# Fitting a nanobody to an acidic helix on a HicB family protein

A helix lined with glutamates and aspartates poses a chemical problem: its charged groups are comfortable in water, and a binder must compensate for any water it displaces. Here they are interspersed with nonpolar residues and a glycine, beside a short strand. The target is a predicted nuclease of the RNase H fold, HicB family, from Bacillales.

Target sequence: MSTLEKKQLKEYLERPYNIILKAIHDEAGQYYAARVLEFDGCIATGETKEEAYAAVSEVLEGFIEDMLEDGDPIPEPIGDDQFSGNLRIRMPKSLHRNLSQAAKLEGVSLNQYLIHKLSK

Starting nanobody: QVQLVESGGGLVQPGGSLRLSCAASGFNVSDSAMIWVRQAPGKGPEWIAYIGKTLIQFRDDSTKGRFTISRDNAKNTLYLQMTSLKPEDTALYYCARFKFSKGTIDYRGPGTQVTVSS

Co-folded model of the target and the binder:
């Protein structure tokens, strides 16, 4: 890896990627699995949470190193700033009417009614 | 150019020990993710042990207690110390450089034969 790529690697490793850590109880016994959400297949295990985290952190470093070497696009961390919160959907006219009527009966906007129904 | 050359294989009795070596050139083993892979006759390749910058992992517990992976950075050489060898360990053993983003190896050696037989 070049000196520039080593600098880029350090910068990427400082980004707030999402690490998912889970305790696993299966036929192999008790252990911990960790994965980095943004990188497909970036997973590791360990006997303790600390070991699983350290292992997945090294795997992540390897992913980014390989991607930098190959010129592959590196995922950005997933966060709220990637989503506007605005969504347009299409639906049958009858469903639109029914939802609008239900929202009116509850004294809320259609948007509020939909958010309530989707948040369960 | 990248080269990996294994040595240290041979014929050994059950319960015996061998140390395999993998001499690397064209890159530093200390900067790379390295694995040992074995392939028994008529079977697919099976990864055994991994060594990265700090992490060591084994595919399963059956080899973890019997095999040790290490490296000597000054000699740019990867090792696999095998003990308590069983007939099931009979295979061609080779070292490889692992590429995480692809989930595959990019360079491997020709391998060294390990035969465990009475």
């Amino acid at each position: 890896m070049s000196t520039l790529e080593k600098k880029q690697l350090k910068e990427y490793l400082e980004r707030p990627y999402n690490i998912i850590l889970k305790a696993i109880h299966d036929e192999a016994g008790q252990y911990y699995a960790a994965r980095v959400l943004e990188f497909d297949g970036c997973i590791a295990t360990g006997e303790t949470k600390e070991e699983a985290y350290a292992a997945v952190s090294e795997v992540l470093e390897g992913f980014i190193e390989d991607m930098l070497e190959d010129g592959d696009p590196i995922p950005e961390p997933i966060g709220d700033d990637q989503f506007s919160g605005n969504l347009r959907i299409r639906m049958p006219k009858s469903l639109h009417r029914n939802l609008s009527q239900a929202a009116k009966l509850e004294g809320v906007s259609l948007n509020q009614y939909l958010i309530h129904k989707l948040s369960k | 150019q990248v080269q990996l050359v294994e040595s240290g294989g041979g014929l050994v009795q059950p319960g015996g020990s061998l140390r395999l070596s993998c001499a690397a050139s064209g890159f530093n083993v200390s900067d790379s993710a390295m694995i040992w892979v074995r392939q028994a006759p008529g079977k697919g390749p099976e990864w055994i042990a991994y060594i990265g910058k700090t992490l060591i992992q084994f595919r399963d517990d059956s080899t973890k207690g019997r095999f040790t992976i290490s490296r000597d950075n000054a000699k740019n050489t990867l090792y696999l110390q095998m003990t308590s060898l069983k007939p099931e360990d009979t295979a061609l053993y080779y070292c490889a450089r692992f590429k995480f983003s692809k989930g595959t190896i990019d360079y491997r050696g020709p391998g060294t034969q390990v035969t465990v037989s009475s």

All structures and outcomes here are computed predictions about the interface, not measurements. Residues are numbered sequentially along each chain, without an antibody numbering scheme, and every swap is in the binder.

## Round 1: S101R

Ser101, in the binder's CDR3 loop, makes a backbone hydrogen bond to target Asp66 and rests against Met67. With arginine there, the design ranks worse than the start, which is retained. The model cannot place this variant reliably, so no contacts explain the drop.

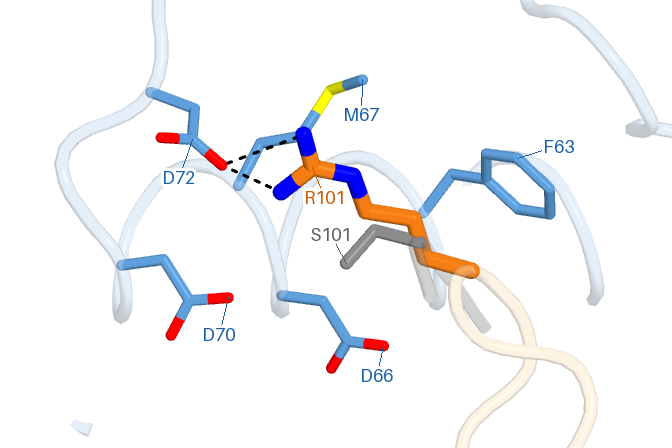
S101R near target Phe63, Asp66, Met67 and Asp72, with the old side chain gray, the new one orange and target residues blue. In every panel, a dashed line is a polar contact in that particular model; the text goes by what most predictions agree on, which may be fewer bonds.

## Round 2: G52F

Gly52, in CDR2, only grazes target Glu58. Phenylalanine makes predicted binding far stronger, and this becomes the best design so far.

The ring lies against target Glu58 and Gly62. Binder Gln57 gains a hydrogen bond to the backbone of target Thr45, while binder Lys53 and Thr54 lose their backbone hydrogen bonds to Glu58. A glycine leaves a shallow hollow on a helix, and the ring probably helps by covering it.

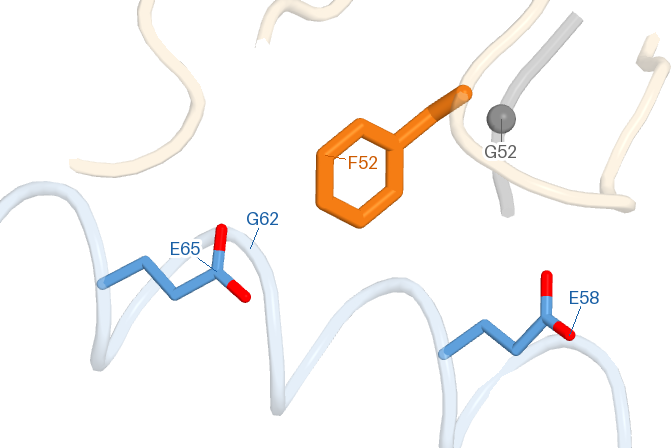
G52F beside target Glu58, Gly62 and Glu65.

## Round 3: F52V

Valine replaces the Phe52 ring that covers target Glu58 and Gly62. Computed binding goes down sharply, so phenylalanine stays. No dependable bound structure emerges, but a short, branched side chain may be unable to span the same surface.

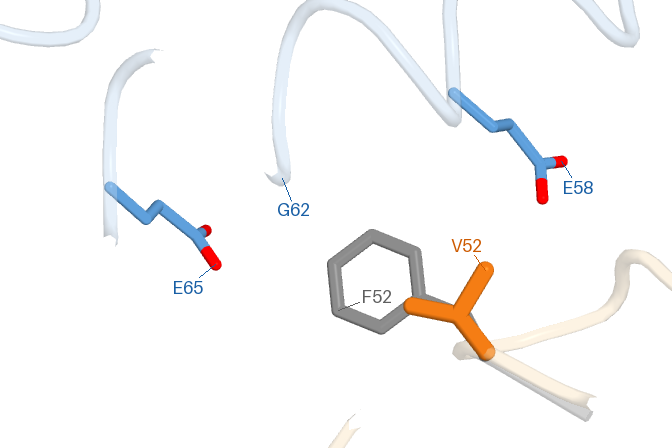
F52V with target Glu58, Gly62 and Glu65.

## Round 4: K99Q+F100E

Binder Lys99 leans on target Asp66 and forms salt bridges with Glu69 and Asp70. Its neighbor Phe100 touches target Val59, Gly62 and Phe63, with a backbone hydrogen bond to Asp66. Changed to glutamine and glutamate respectively, they give a design that ranks far worse and is dropped.

Its placement is uncertain. Removing a positive charge and adding a negative one plausibly clashes with this acidic surface, though the swaps cannot be judged separately.

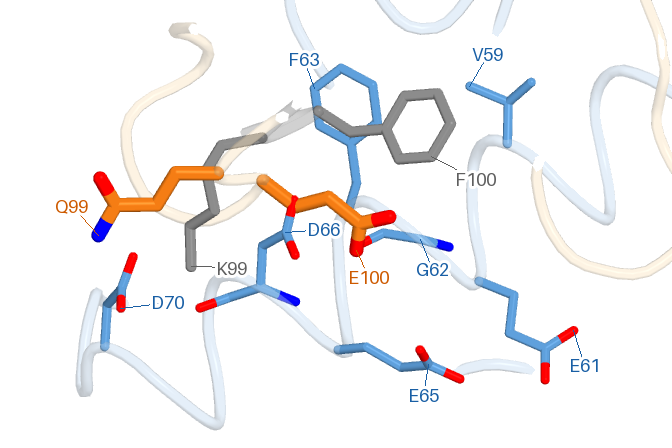
K99Q+F100E laid onto the earlier design's pose, near target Val59, Gly62, Phe63, Asp66 and Asp70.

## Round 5: K99V

Lys99, in contact with target Asp66, Glu69 and Asp70, now changes alone, to valine. The predicted effect is strongly negative, and lysine is kept. The model settles on no clear arrangement, so lost charge pairing is a likely but unconfirmed cause.

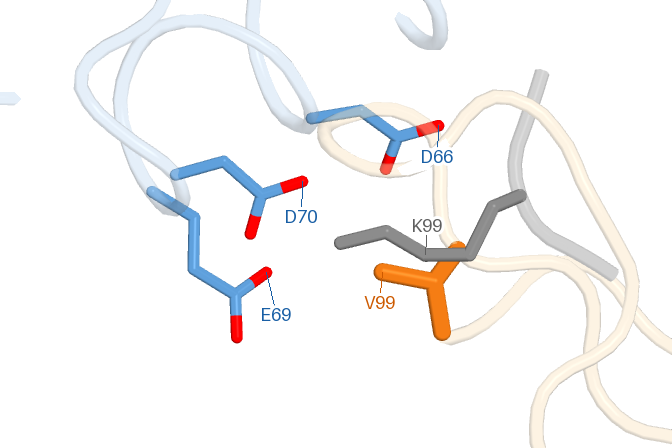
K99V overlaid on the earlier design's pose, with target Asp66, Glu69 and Asp70.

## Round 6: F52N+K99Y

Asparagine replaces Phe52, which sits on target Glu58 and Gly62, and tyrosine replaces Lys99, which meets target Asp66, Glu69 and Asp70. By the model, this variant is far less likely to bind, and it is set aside. There is no trustworthy complex to inspect; losing the ring at 52, the charge at 99 or both could be responsible.

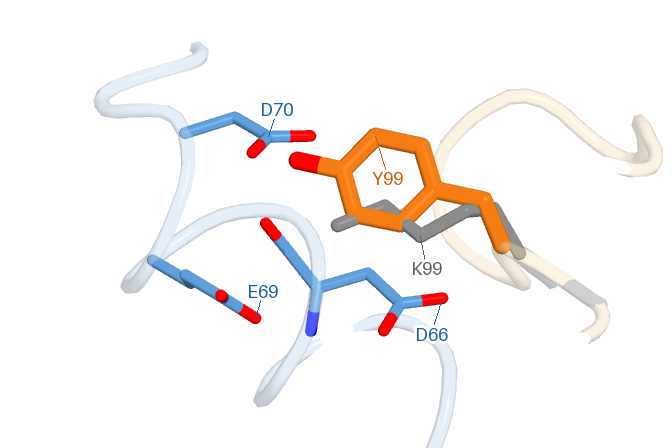
K99Y superimposed on the earlier design's pose, beside target Asp66, Glu69 and Asp70.

## Round 7: F100N

Phe100, nestled against target Val59, Gly62 and Phe63, becomes asparagine. Predicted binding is weaker, so the swap is not kept.

Asn100 holds on to Gly62, Phe63 and the backbone bond to target Asp66, but misses Val59. Binder Ser101 gains contact with Phe63 and Asp66, while Gln57 loses its bond to target Thr45. The smaller, polar side chain probably covers this nonpolar patch less well.

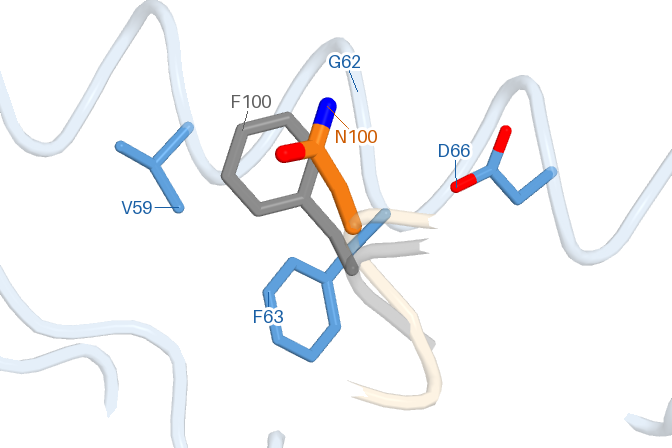
F100N among target Val59, Gly62, Phe63 and Asp66.

## Round 8: F52H+L55Y

Histidine replaces Phe52 over target Glu58 and Gly62, and tyrosine replaces binder Leu55, which touches target Ala55 and Glu58. The pair ranks far worse than the best design so far and is discarded.

His52 hydrogen-bonds to the Glu58 backbone but lacks the former packing. Tyr55 extends to target Ala44 and Val59 and bonds to the Thr45 backbone, which binder Gln57 releases. Binder Thr54 regains its backbone bond to Glu58, and Lys99 adds a salt bridge to target Asp66. These additions may not repay the lost phenylalanine packing, although either swap could be at fault.

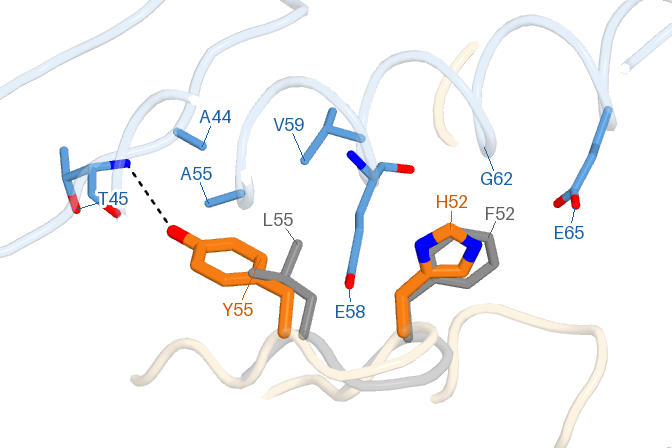
F52H+L55Y with target Ala44, Thr45, Ala55, Glu58, Val59 and Gly62.

## Round 9: S32K

Ser32, in CDR1, has no lasting contact with the target. With lysine in its place, computed binding goes up, and S32K joins G52F in the best design so far. Lys32 forms a salt bridge with target Glu69, suggesting that its length and charge bring an acidic partner within reach.

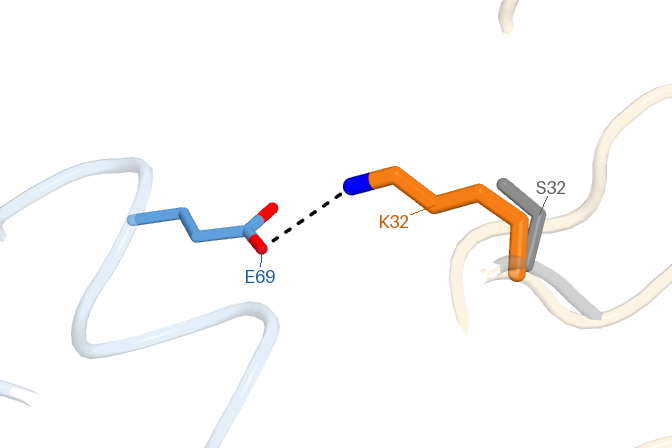
S32K and target Glu69.

## Round 10: Q57H

Binder Gln57, which hydrogen-bonds to the backbone of target Thr45, becomes histidine. The predicted effect is negative, and glutamine remains.

His57 finds no stable partner, although binder Thr54 gains packing and a backbone bond with target Glu58. The stiffer ring may be unable to aim a hydrogen bond at the strand as a flexible side chain can.

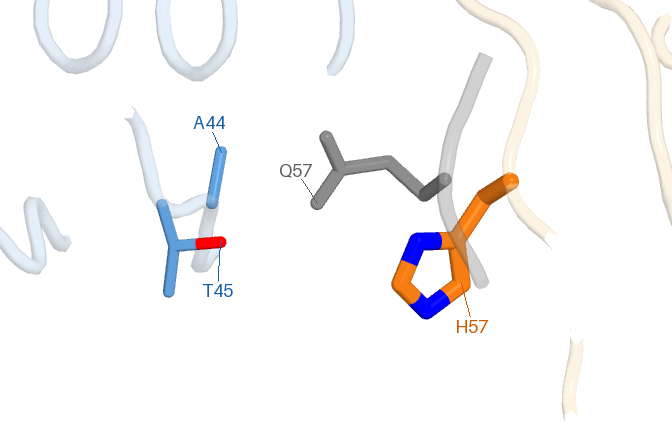
Q57H next to target Ala44 and Thr45.

## Round 11: F100L

Leucine takes over from Phe100 on target Val59, Gly62 and Phe63. The design ranks worse and is not carried forward.

Leu100 keeps Gly62, Phe63 and the backbone bond to target Asp66, but loses Val59. Binder Ser101 shifts its packing from target Met67 to Phe63 and Asp66. Being nonpolar seems insufficient here without the ring's reach.

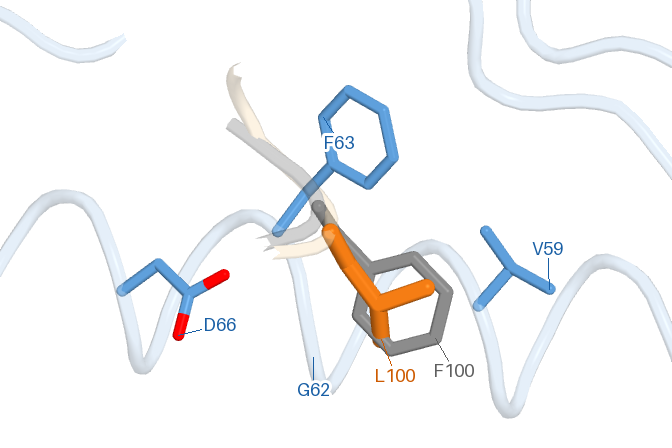
F100L with target Val59, Gly62, Phe63 and Asp66.

## Round 12: Q57R+F100L

Arginine replaces Gln57, the partner of target Thr45, while leucine replaces Phe100 on target Val59, Gly62 and Phe63. Predicted binding is weaker, and neither swap is kept.

Arg57 preserves the bond to the Thr45 backbone, and binder Thr54 gains a backbone bond to target Glu58. Leu100 again misses Val59, with the same shift in binder Ser101. Since F100L is unfavorable alone, it could account for the result, leaving arginine's effect unclear.

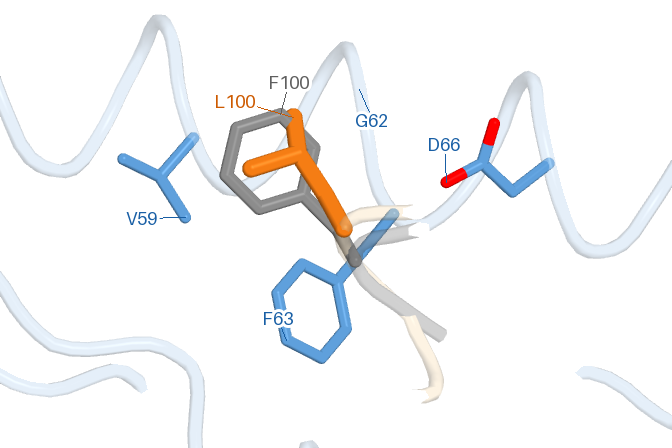
The F100L swap of this pair, near target Val59, Gly62, Phe63 and Asp66.

## Round 13: F100N

Asparagine again replaces Phe100 on target Val59, Gly62 and Phe63, now with binder Lys32 present. Computed binding goes down, and phenylalanine stays.

As in round 7, the Val59 contact disappears, binder Gln57 lets go of target Thr45, and binder Ser101 picks up target Phe63 and Asp66. The added CDR1 charge apparently does not make the ring dispensable.

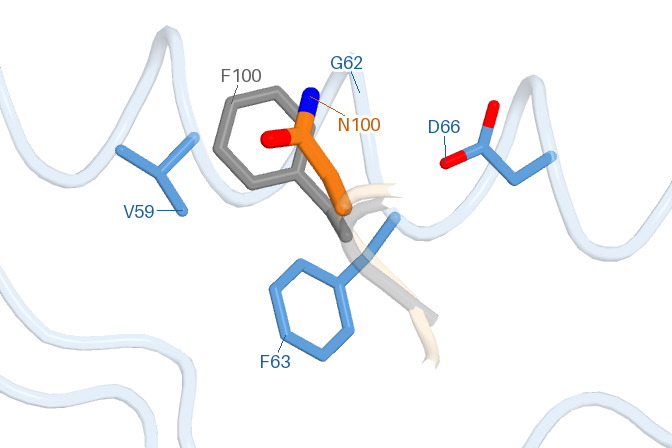
F100N beside target Val59, Gly62, Phe63 and Asp66.

## Round 14: F100I

Isoleucine stands in for Phe100 against target Val59, Gly62 and Phe63. This design ranks far worse and is dropped.

The contacts change much as with asparagine, including the loss of Val59 and of binder Gln57's bond to target Thr45, so they do not explain the larger penalty. Branching close to the backbone may fit poorly against the helix.

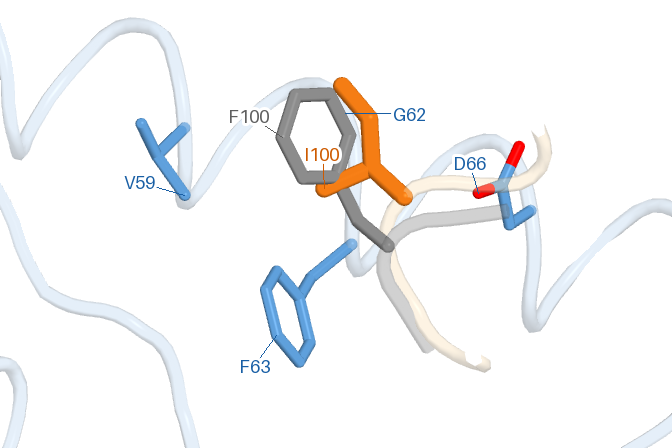
F100I near target Val59, Gly62, Phe63 and Asp66.

## Round 15: K32F+K99H

Phenylalanine replaces Lys32, which pairs with target Glu69. Histidine replaces Lys99, which at this stage rests on target Asp66 and pairs with Asp70. The model finds the variant much less likely to bind, so both lysines stay.

No reliable binding geometry is found. Histidine is mostly uncharged at neutral pH, so the swaps together probably remove much of the attraction to this end of the helix.

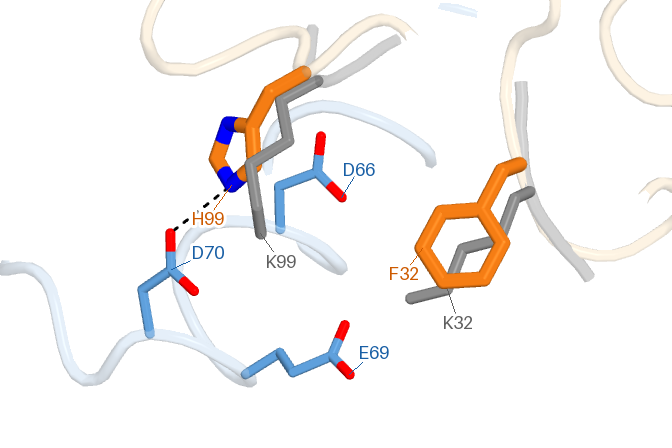
K32F+K99H with target Asp66, Glu69 and Asp70.

## Round 16: K53L

Binder Lys53 lies along target Glu61 and forms salt bridges with Glu61 and Glu65. Leucine there has a negative predicted effect and is not adopted.

Leu53 touches target Glu58 and Glu61, and binder Thr54 gains a backbone bond to Glu58, but the salt bridges are gone. Nonpolar contact appears a poor substitute for charge pairing here.

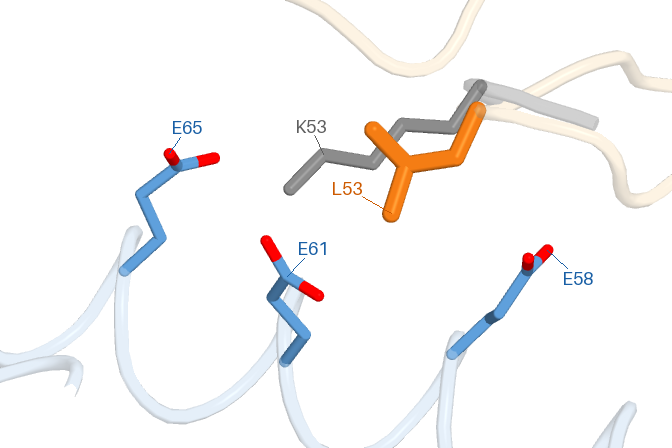
K53L among target Glu58, Glu61 and Glu65.

## Round 17: S101R

Ser101, touching target Met67 and backbone-bonded to Asp66, again becomes arginine, now in a binder carrying Phe52 and Lys32. Predicted binding is far weaker, and serine is retained.

Arg101 keeps those contacts, adds target Phe63 and forms a salt bridge with Asp72, while binder Lys99 gains one with target Glu69. However, binder Lys102 loses its own bridge to Asp72, and Gln57 loses target Thr45. Arginine seems to take a neighbor's partner while disturbing the wider fit.

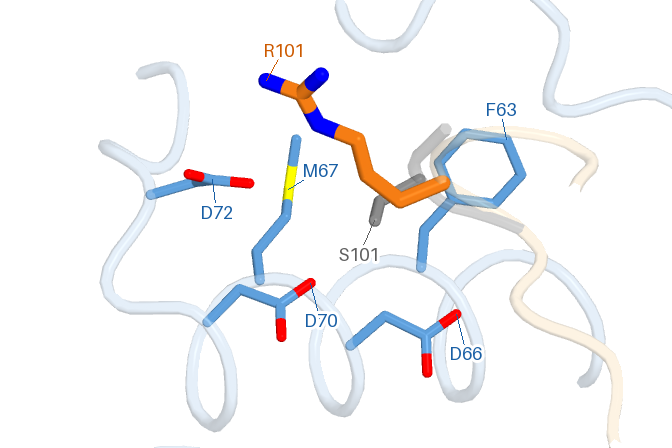
S101R alongside target Phe63, Asp66, Met67, Asp70 and Asp72.

## Round 18: L55V+T104S

Valine replaces binder Leu55, which contacts target Ala55 and Glu58, and serine replaces Thr104, a CDR3 residue with no persistent target contact. The design ranks better, and both swaps enter the best design so far.

Val55 retains leucine's packing and backbone bond to Glu58, and binder Thr54 gains packing and a backbone bond there too. Ser104 still has no steady partner. The smaller valine may let CDR2 settle closer, but neither swap is tested alone, so neither can take the credit.

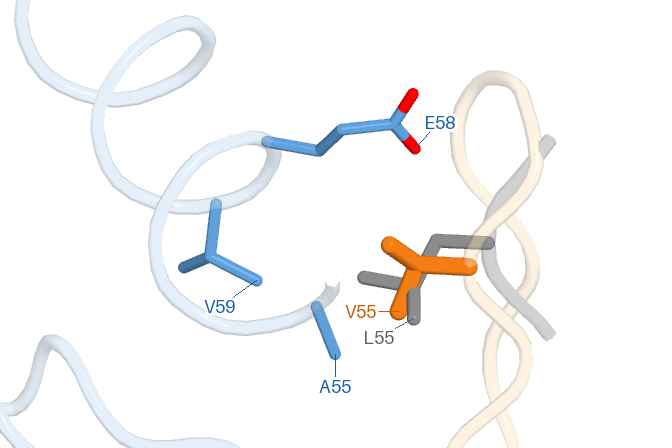
L55V with target Ala55, Glu58 and Val59.

## Round 19: Q57M+F100L

Gln57, now touching target Ala44 and hydrogen-bonding to both the backbone and side chain of Thr45, becomes methionine. Phe100, on target Val59, Gly62 and Phe63, becomes leucine. Computed binding goes down, and the pair is left out.

Met57 keeps only Ala44, and Leu100 misses Val59. Binder Val55 picks up Val59 but loses its backbone bond to target Glu58, while binder Ser101 gains Phe63. Lost hydrogen bonds and the missing ring could both contribute.

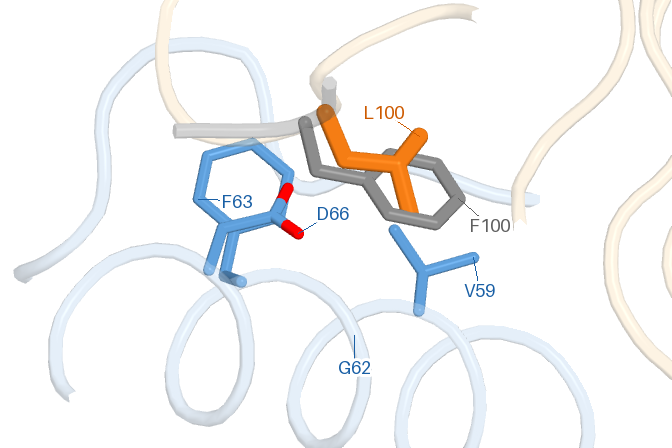
F100L shown with target Val59, Gly62, Phe63 and Asp66.

## The final design: S32K+G52F+L55V+T104S

The best design overall comes from round 18. It ranks far better than the start, and its interface is predicted with confidence.

Final sequence: QVQLVESGGGLVQPGGSLRLSCAASGFNVSDKAMIWVRQAPGKGPEWIAYIFKTVIQFRDDSTKGRFTISRDNAKNTLYLQMTSLKPEDTALYYCARFKFSKGSIDYRGPGTQVTVSS

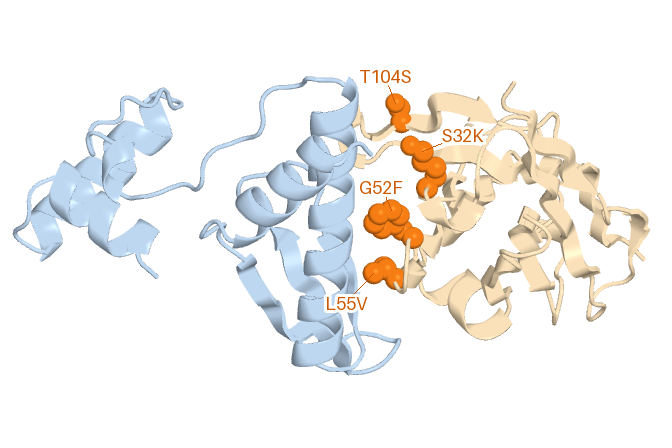
The whole final complex, with the target pale blue, the binder pale orange and side chains that differ from the start as orange spheres.

## What this target wants from a binder

The predictions favor an aromatic center, with binder Phe52 and Phe100 both lying against target Gly62. Phe52 also covers target Glu58, while Phe100 reaches target Val59 and Phe63. Every design with a smaller or more polar residue at either position ranks lower.

Around this center, the model favors positive side chains with acidic partners: binder Lys32 with target Glu69, Lys53 with Glu61 and Glu65, and Lys99 with Asp70. Binder Lys102 pairs with target Asp72, though it is never varied. At the strand, a flexible hydrogen-bonding residue such as Gln57 suits target Thr45. Serine is preferred to arginine at binder position 101, and valine at 55 is favored together with serine at 104.

The predictions argue against trading those lysines for neutral residues, giving up either ring, or adding a charge that competes for a partner already taken. A swap can gain contacts and still rank worse, so it should be judged by what happens across the whole interface.